# A nanobody against the helical face of a bacterial four-helix bundle protein

The nanobody covered a mostly helical face of its target, a bacterial four-helix bundle protein, where leucines and isoleucines lay among glutamates and lysines. All structures here were modelled rather than measured, and every verdict on binding is a prediction drawn from those models.

Target sequence: MPKILRKLESNPENNFIRFQLGKSCTSVGANYEESQAGSSKADFTNKVKIALREARETNYWLRVLKELNDSNDESLELLIKESQELKNILGAIVVKSNNK

Starting nanobody: EVQLVESGGGVVQPGRSLRLSCAASGFSISYYYMHWVRQAPGKGLEWIGNITLLGFIFYNPSLKSLVTISRDDSTNTLYLQMNSLRAEDTAIYYCARSDGSSILTPDEIDSWGKGTLVTVSS

Structure prediction before any mutation:
């Protein structure tokens, strides 16, 4: 869990979302790592698709967190930007993988 | 004052492993992209990899099997584990910081360490 997110108020809504972010962030990393060890093109593509879905979920929960905290915190904006770039990278890999 | 101090360099035999450390002060590494970069004698800079704000780690594909990047936010320290070292891995190894307008672009490095020399020699 990024240290930036720890400074947000400890309340039921923020704690639920931070838990969801921990799951989705971990899942992006795990599925991307596993895709690099895959034995077939289909397995690689499937693992990257899972990572992409989890990256979309990460981006979603970060945006919800911003709305709930009514925050213009630059640190949270940086995390939203990073998650969007991650989605774009993984999406491009999926598209490239499907066309081959 | 932003400072990055690398340590752990030295002379090591081929095939051995080495762990480099980068102690950061004046900022928290958890708010920045942190990079490892190396420069072999007479060569340009070679990006090794980074760790992002959300904790994702990206590696130069040509070095991926050699290296592992990690960080310890509680000690504000970045690490580079290197394995199966060869003479061609002889270089000055730098720790670097960027505020990250892009995950994969080291062009936006705003602070550099002084570097630590790793010499791989029998």
């Amino acid at each position: 869990m990024p240290k930036i997110l720890r400074k947000l108020e400890s309340n039921p809504e923020n704690n639920f979302i931070r838990f969801q972010l921990g799951k989705s962030c971990t899942s992006v990393g795990a599925n991307y790592e596993e895709s690099q060890a895959g034995s077939s093109k289909a397995d690689f593509t499937n693992k990257v698709k899972i990572a992409l879905r989890e990256a979309r979920e990460t981006n979603y929960w970060l945006r919800v967190l911003k709305e709930l905290n009514d925050s213009n915190d630059e640190s949270l904006e940086l995390l939203i930007k990073e998650s969007q770039e991650l989605k774009n990278i993984l999406g491009a890999i999926v598209v490239k993988s499907n066309n081959k | 004052e932003v400072q990055l101090v690398e340590s752990g360099g030295g002379v090591v035999q081929p095939g051995r492993s080495l762990r480099l450390s980068c102690a950061a002060s004046g900022f928290s590494i958890s708010y920045y992209y942190m990079h490892w970069v190396r420069q072999a004698p007479g060569k340009g800079l070679e990006w090794i990899g980074n760790i992002t704000l959300l904790g994702f780690i990206f590696y130069n594909p040509s070095l991926k099997s050699l290296v592992t990047i990690s960080r310890d936010d509680s000690t504000n320290t970045l690490y580079l584990q290197m394995n199966s070292l060869r003479a061609e891995d002889t270089a000055i190894y730098y720790c670097a910081r960027s505020d990250g307008s892009s995950i994969l672009t080291p062009d936006e490095i705003d602070s550099w360490g002084k570097g630590t020399l790793v010499t791989v020699s029998s």

Numbering runs sequentially along each chain, not by an antibody scheme. At the start, the binder's CDR1 lay by the target's N-terminus, CDR2 gathered around target Glu82, and CDR3 reached target Glu85 and Ile89.

## S102P and I103R

Binder Ser102 and the Ile103 backbone hydrogen-bonded to target Glu85, while the isoleucine rested against target Glu82, Glu85, Leu86 and Ile89. Replacing both was predicted to impair binding. No reliable pose emerged, but proline may have constrained the loop just as it lost a hydrophobic contact.

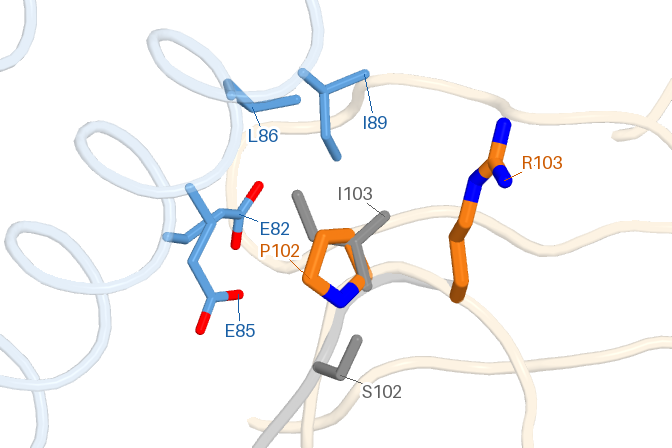
S102P and I103R near target Glu82, Glu85, Leu86 and Ile89, with old side chains gray, new ones orange and target residues blue. These views use one predicted model apiece and draw its polar contacts as dashes; the discussion ignores those that don't recur across predictions.

## Y31L, T52Y, F58S and L104D

Binder Tyr31 touched target Ile4, Thr52 hydrogen-bonded to target Glu82, Phe58 grazed target Leu86, and Leu104 met target Ile89. Together the edits impaired predicted binding, and the pose was uncertain. Tyrosine may have been too bulky for threonine's place beside the glutamate.

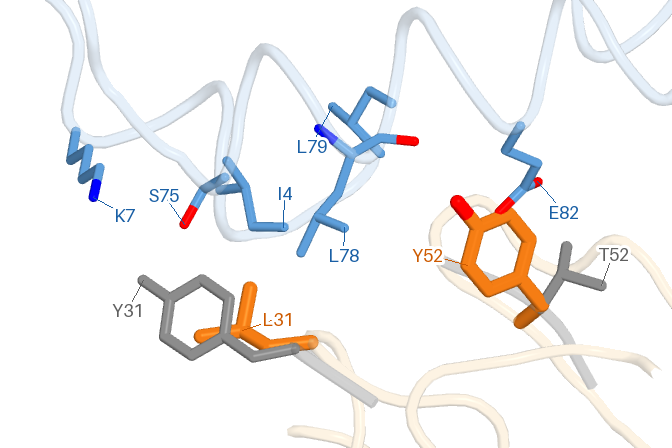
T52Y and Y31L with target Ile4, Leu78, Leu79 and Glu82.

## Y31T, L54I and F56L

Binder Tyr31 lay on target Ile4, Leu54 among target Pro2, Leu62, Leu79, Glu82 and Ser83, and Phe56 over target Cys25, Val28, Gly29 and Leu86. These edits were expected to impair binding. The design could not be placed reliably; perhaps smaller or differently branched side chains fitted less well.

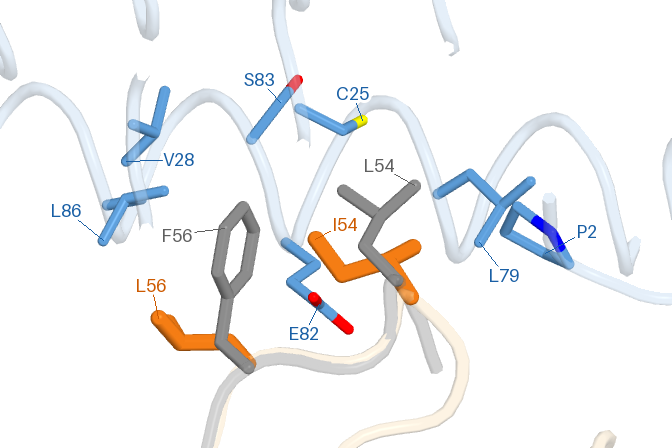
L54I and F56L with target Cys25, Val28, Leu79 and Leu86.

## S30R, F56I, F58I and D99N

Binder Ser30 touched target Lys3, Phe56 covered the patch around target Val28, Phe58 brushed target Leu86, and Asp99 had no stable partner. The prediction was impaired binding, with no dependable pose. Arginine near a target lysine and the loss of aromatic surface were both plausible costs.

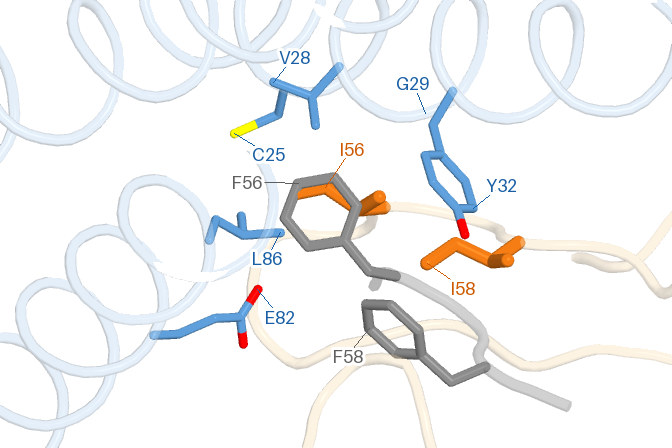
F56I and F58I with target Cys25, Val28, Tyr32 and Leu86.

## Y33N, L54I and S102K

Binder Tyr33 and Leu54 both contacted target Glu82, and Ser102 hydrogen-bonded to target Glu85. Changing them was predicted to impair binding. The geometry was unresolved, though asparagine may have been too short to replace the tyrosine.

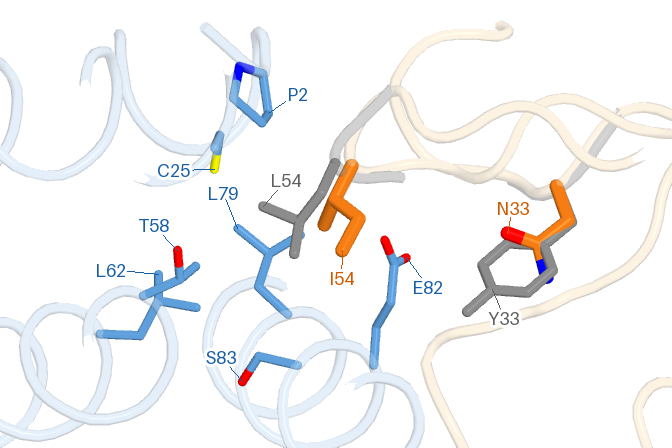
L54I and Y33N with target Leu62, Leu79 and Glu82.

## D99S, S101W and S102A

Binder Asp99 made no lasting contact, the Ser101 backbone hydrogen-bonded to target Lys81, and Ser102 to target Glu85. Modelled binding was impaired. Without a trustworthy pose, tryptophan's bulk and the missing hydroxyl at 102 remained only suspects.

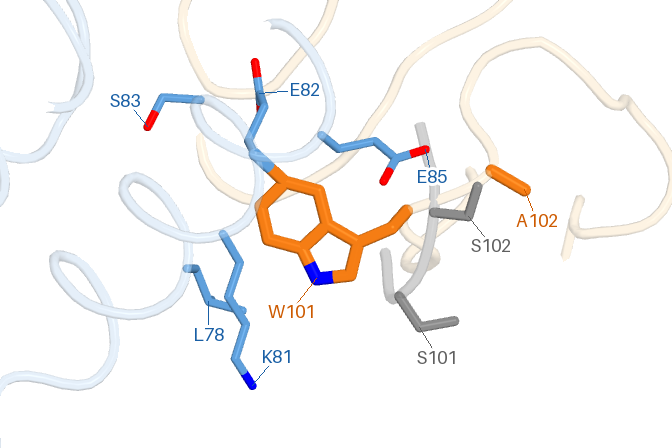
S101W and S102A with target Lys81, Glu82 and Glu85.

## S30E and I103R

Binder Ser30 sat against target Lys3, and Ile103 along the target helix from Glu82 to Ile89. This pair was predicted to impair binding and gave no settled pose. With only serine at 102, the loop probably had nothing to take over the isoleucine's packing.

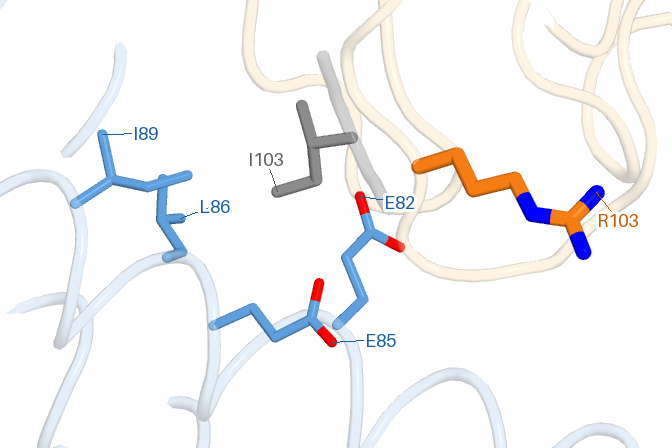
I103R with target Glu82, Glu85, Leu86 and Ile89.

## Y33F, G100T and I103L

Binder Tyr33 hydrogen-bonded to target Glu82, Gly100 skimmed target Lys81, and Ile103 covered the patch around target Leu86. The edits impaired computed binding, leaving the starting nanobody as the best design so far. The pose was uncertain, but losing a hydroxyl or glycine's flexibility could have mattered.

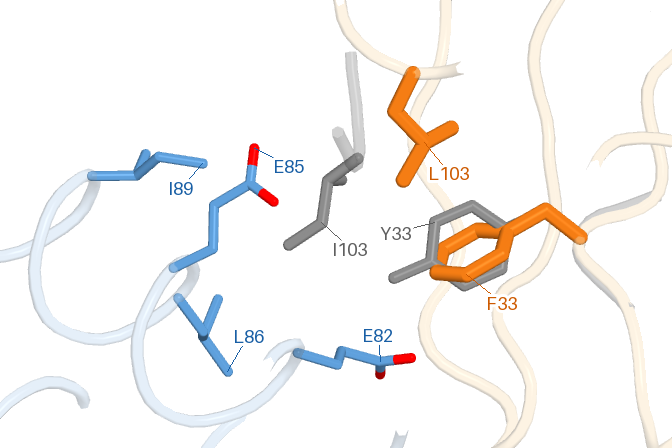
I103L and Y33F with target Glu82, Glu85, Leu86 and Ile89.

## I29F, S30E and S102I

Binder Ile29 had no regular partner, Ser30 touched target Lys3, and Ser102 hydrogen-bonded to target Glu85. The combination was predicted to improve binding and was carried forward.

Binder Glu30 lay against target Lys3 and Ile4 and formed a salt bridge with target Lys7, while Phe29 stayed off the interface. Binder Ile102 covered target Glu82, Glu85, Leu86 and Ile89 and hydrogen-bonded to Glu85 through its backbone, taking over much of binder Ile103's role. Charge pairing and hydrophobic packing may both have helped, though their shares could not be separated.

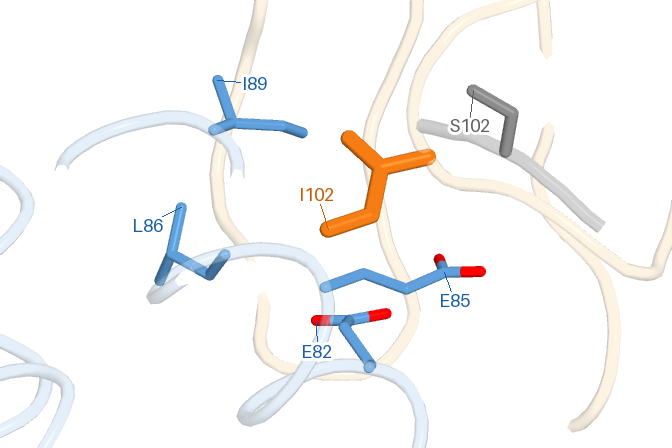
S102I with target Glu82, Glu85, Leu86 and Ile89.

## F58Y, I102W and I103V

In the best design so far, binder Phe58 leaned on target Tyr32, Ile102 occupied the patch around target Leu86, and Ile103 touched target Ile89. These edits were predicted to impair binding severely. No credible pose was found; tryptophan may have been too large for the isoleucine's site.

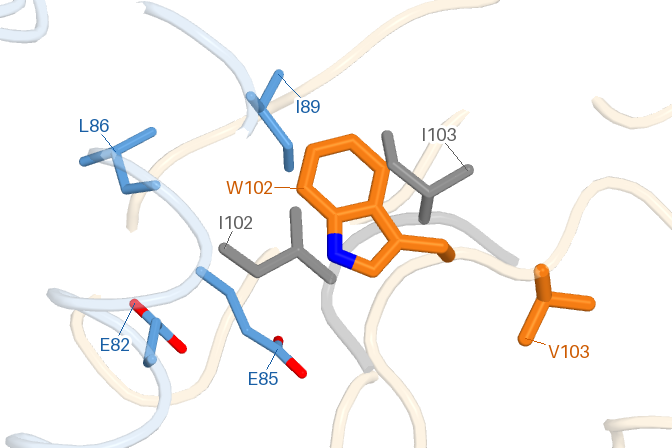
I102W and I103V with target Glu82, Glu85, Leu86 and Ile89.

## L53I and I102V

Binder Leu53 lay against target Leu78, Leu79 and Glu82, with Ile102 farther along the same target helix. Predicted binding was greatly impaired, and the pose became unreliable. Both edits preserved hydrophobicity, suggesting that length or branching mattered at one site or both.

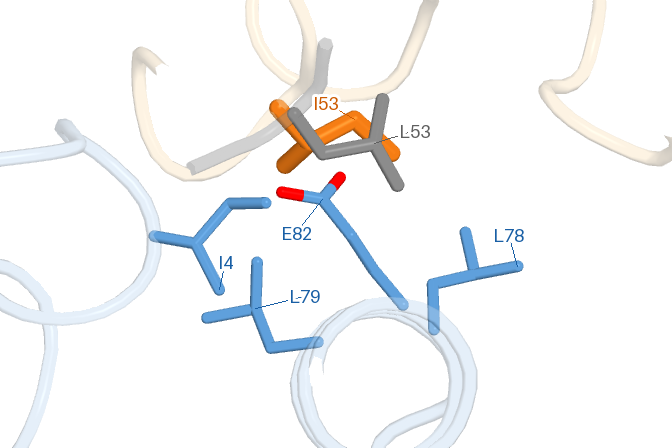
L53I with target Ile4, Leu78, Leu79 and Glu82.

## D99K

Binder Asp99 had no persistent contact with the target. Lysine there was predicted to improve binding and was kept. It formed a salt bridge with target Glu74, the likely source of the gain from this single edit. Elsewhere, binder Ile103 regained its backbone hydrogen bond to target Glu85, and Leu54 lost touch with target Leu62 and Ser83.

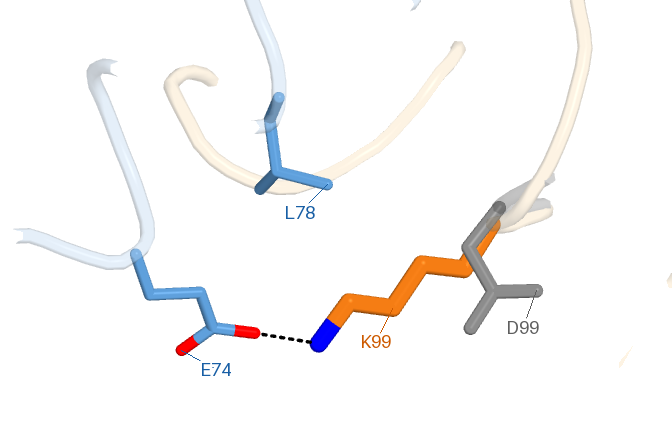
D99K with target Glu74 and Leu78.

## L54F and I102S

Binder Leu54 contacted target Leu79 and Glu82, and Ile102 covered the patch around target Leu86. The pair was expected to impair binding. Binder Phe54 additionally reached target Pro2, Cys25, Thr58 and Leu62, but Ser102 only brushed target Glu85. Although binder Ile103 moved in, losing Ile102 probably outweighed any benefit from the ring.

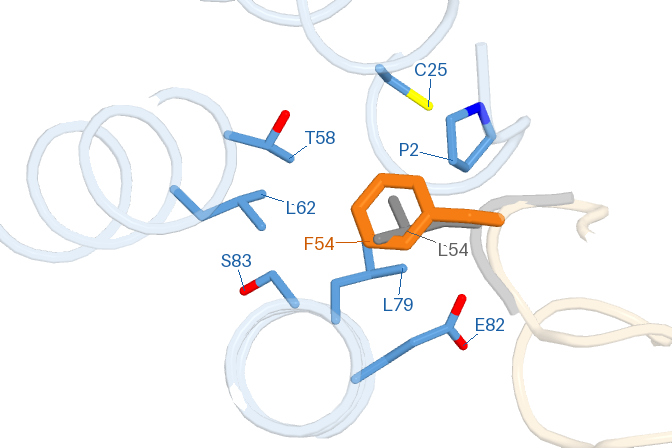
L54F with target Pro2, Cys25, Thr58, Leu62 and Leu79.

## I103R and L104G

Binder Ile103 touched target Ile89 and made a backbone hydrogen bond to target Glu85; Leu104 no longer had a stable contact. These edits improved predicted binding and gave a new best design so far.

Binder Arg103 merely grazed target Ile89, and Gly104 had no partner. Binder Phe56 traded target Cys25 for Tyr32, and Tyr33 lost its hydrogen bond to target Glu82. These contacts did not explain the gain, but arginine was probably tolerable now because Ile102 held the hydrophobic patch.

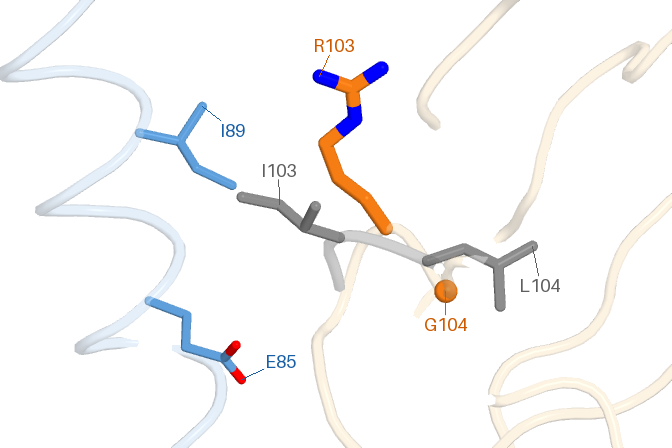
I103R and L104G with target Glu85 and Ile89.

## S101G and E108D

Binder Ser101 lightly touched target Lys81 and Glu85, while Glu108 made no consistent contact. The model predicted impaired binding. Hydrogen bonds from binder Gly100 to target Lys81 and from binder Lys64 to target Gln36 disappeared, as did Phe56's contact with target Tyr32. Those losses may have outweighed binder Tyr33's restored bond to target Glu82.

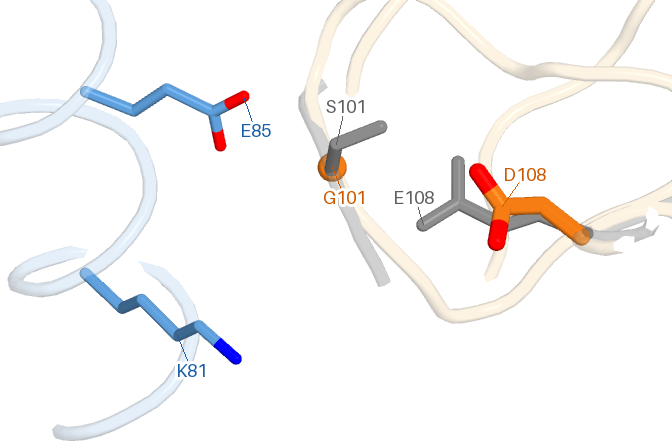
S101G and E108D with target Lys81 and Glu85.

## E30S, I102S and R103I

Binder Glu30 paired with target Lys7, Ile102 covered the patch around target Leu86, and Arg103 skimmed target Ile89. Restoring the starting residues was predicted to impair binding sharply. Both serines made only glancing contact, and the salt bridge vanished. Binder Ile103 reclaimed the patch, but apparently could not make up for losing Glu30 and Ile102 together.

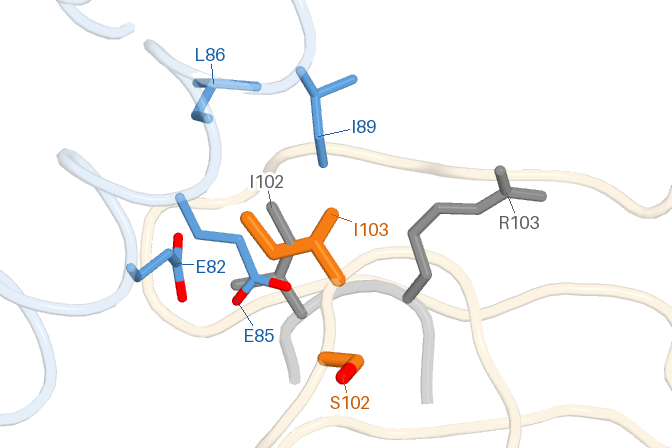
I102S and R103I with target Glu82, Glu85, Leu86 and Ile89.

## S28T, I57T, S101G and P106I

Binder Ser28, Ile57 and Pro106 had no lasting target contacts, and Ser101 brushed target Lys81 and Glu85. The set was predicted to improve binding and was retained.

Binder Gly101 grazed target Glu85, and the other new residues stayed clear. Binder Tyr33 recovered its hydrogen bond and packing with target Glu82, while Phe56 regained target Cys25 and left Gly29 and Tyr32. The gain may have come from loop reshaping, and no single edit could be credited.

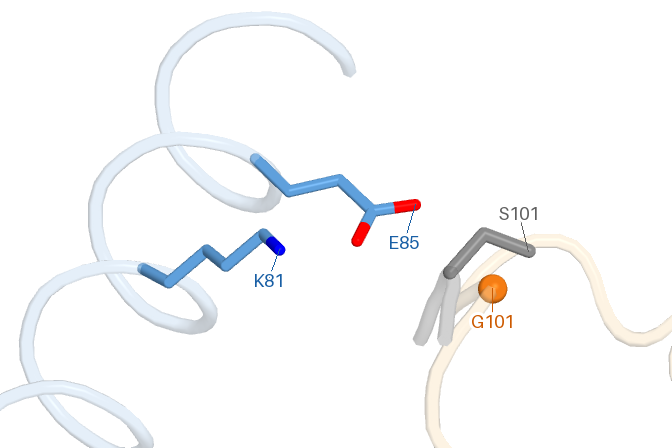
S101G with target Lys81 and Glu85.

## What this target wants from a binder

That design was the best overall, with greatly improved predicted binding over the start. It carried S28T, I29F, S30E, I57T, D99K, S101G, S102I, I103R, L104G and P106I.

Final nanobody: EVQLVESGGGVVQPGRSLRLSCAASGFTFEYYYMHWVRQAPGKGLEWIGNITLLGFTFYNPSLKSLVTISRDDSTNTLYLQMNSLRAEDTAIYYCARSKGGIRGTIDEIDSWGKGTLVTVSS

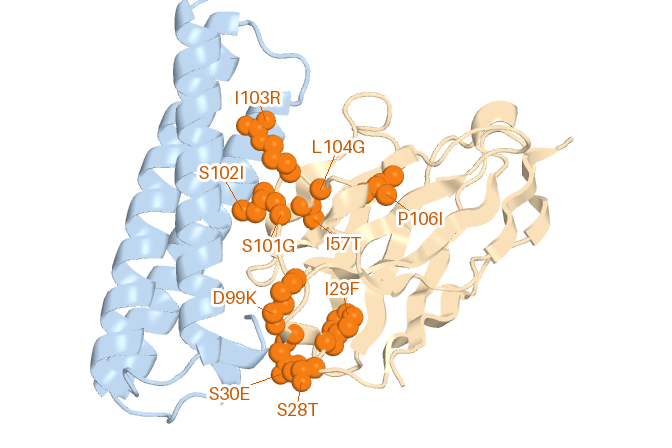
The final complex, with the target pale blue, the binder pale orange and side chains that differ from the start as orange spheres.

The predictions favored surrounding target Glu82 with hydrogen bonds from binder Tyr33, Thr52 and the Leu53 and Leu54 backbones. Hydrophobic packing flanked this center: those leucines on target Leu79, binder Tyr31 on target Ile4 and Leu78, Phe56 on target Cys25, Val28 and Leu86, and Phe58 on target Tyr32.

They also favored isoleucine at binder 102 against target Leu86 and Ile89, glutamate at 30 facing target Lys7, and lysine at 99, although its salt bridge to target Glu74 was not among the final contacts.

The predictions argued against resizing binder Ile102, placing arginine at 103 without isoleucine at 102, or altering the contacting residues of CDR2. Those warnings all came from grouped edits, so each position's individual cost remained uncertain.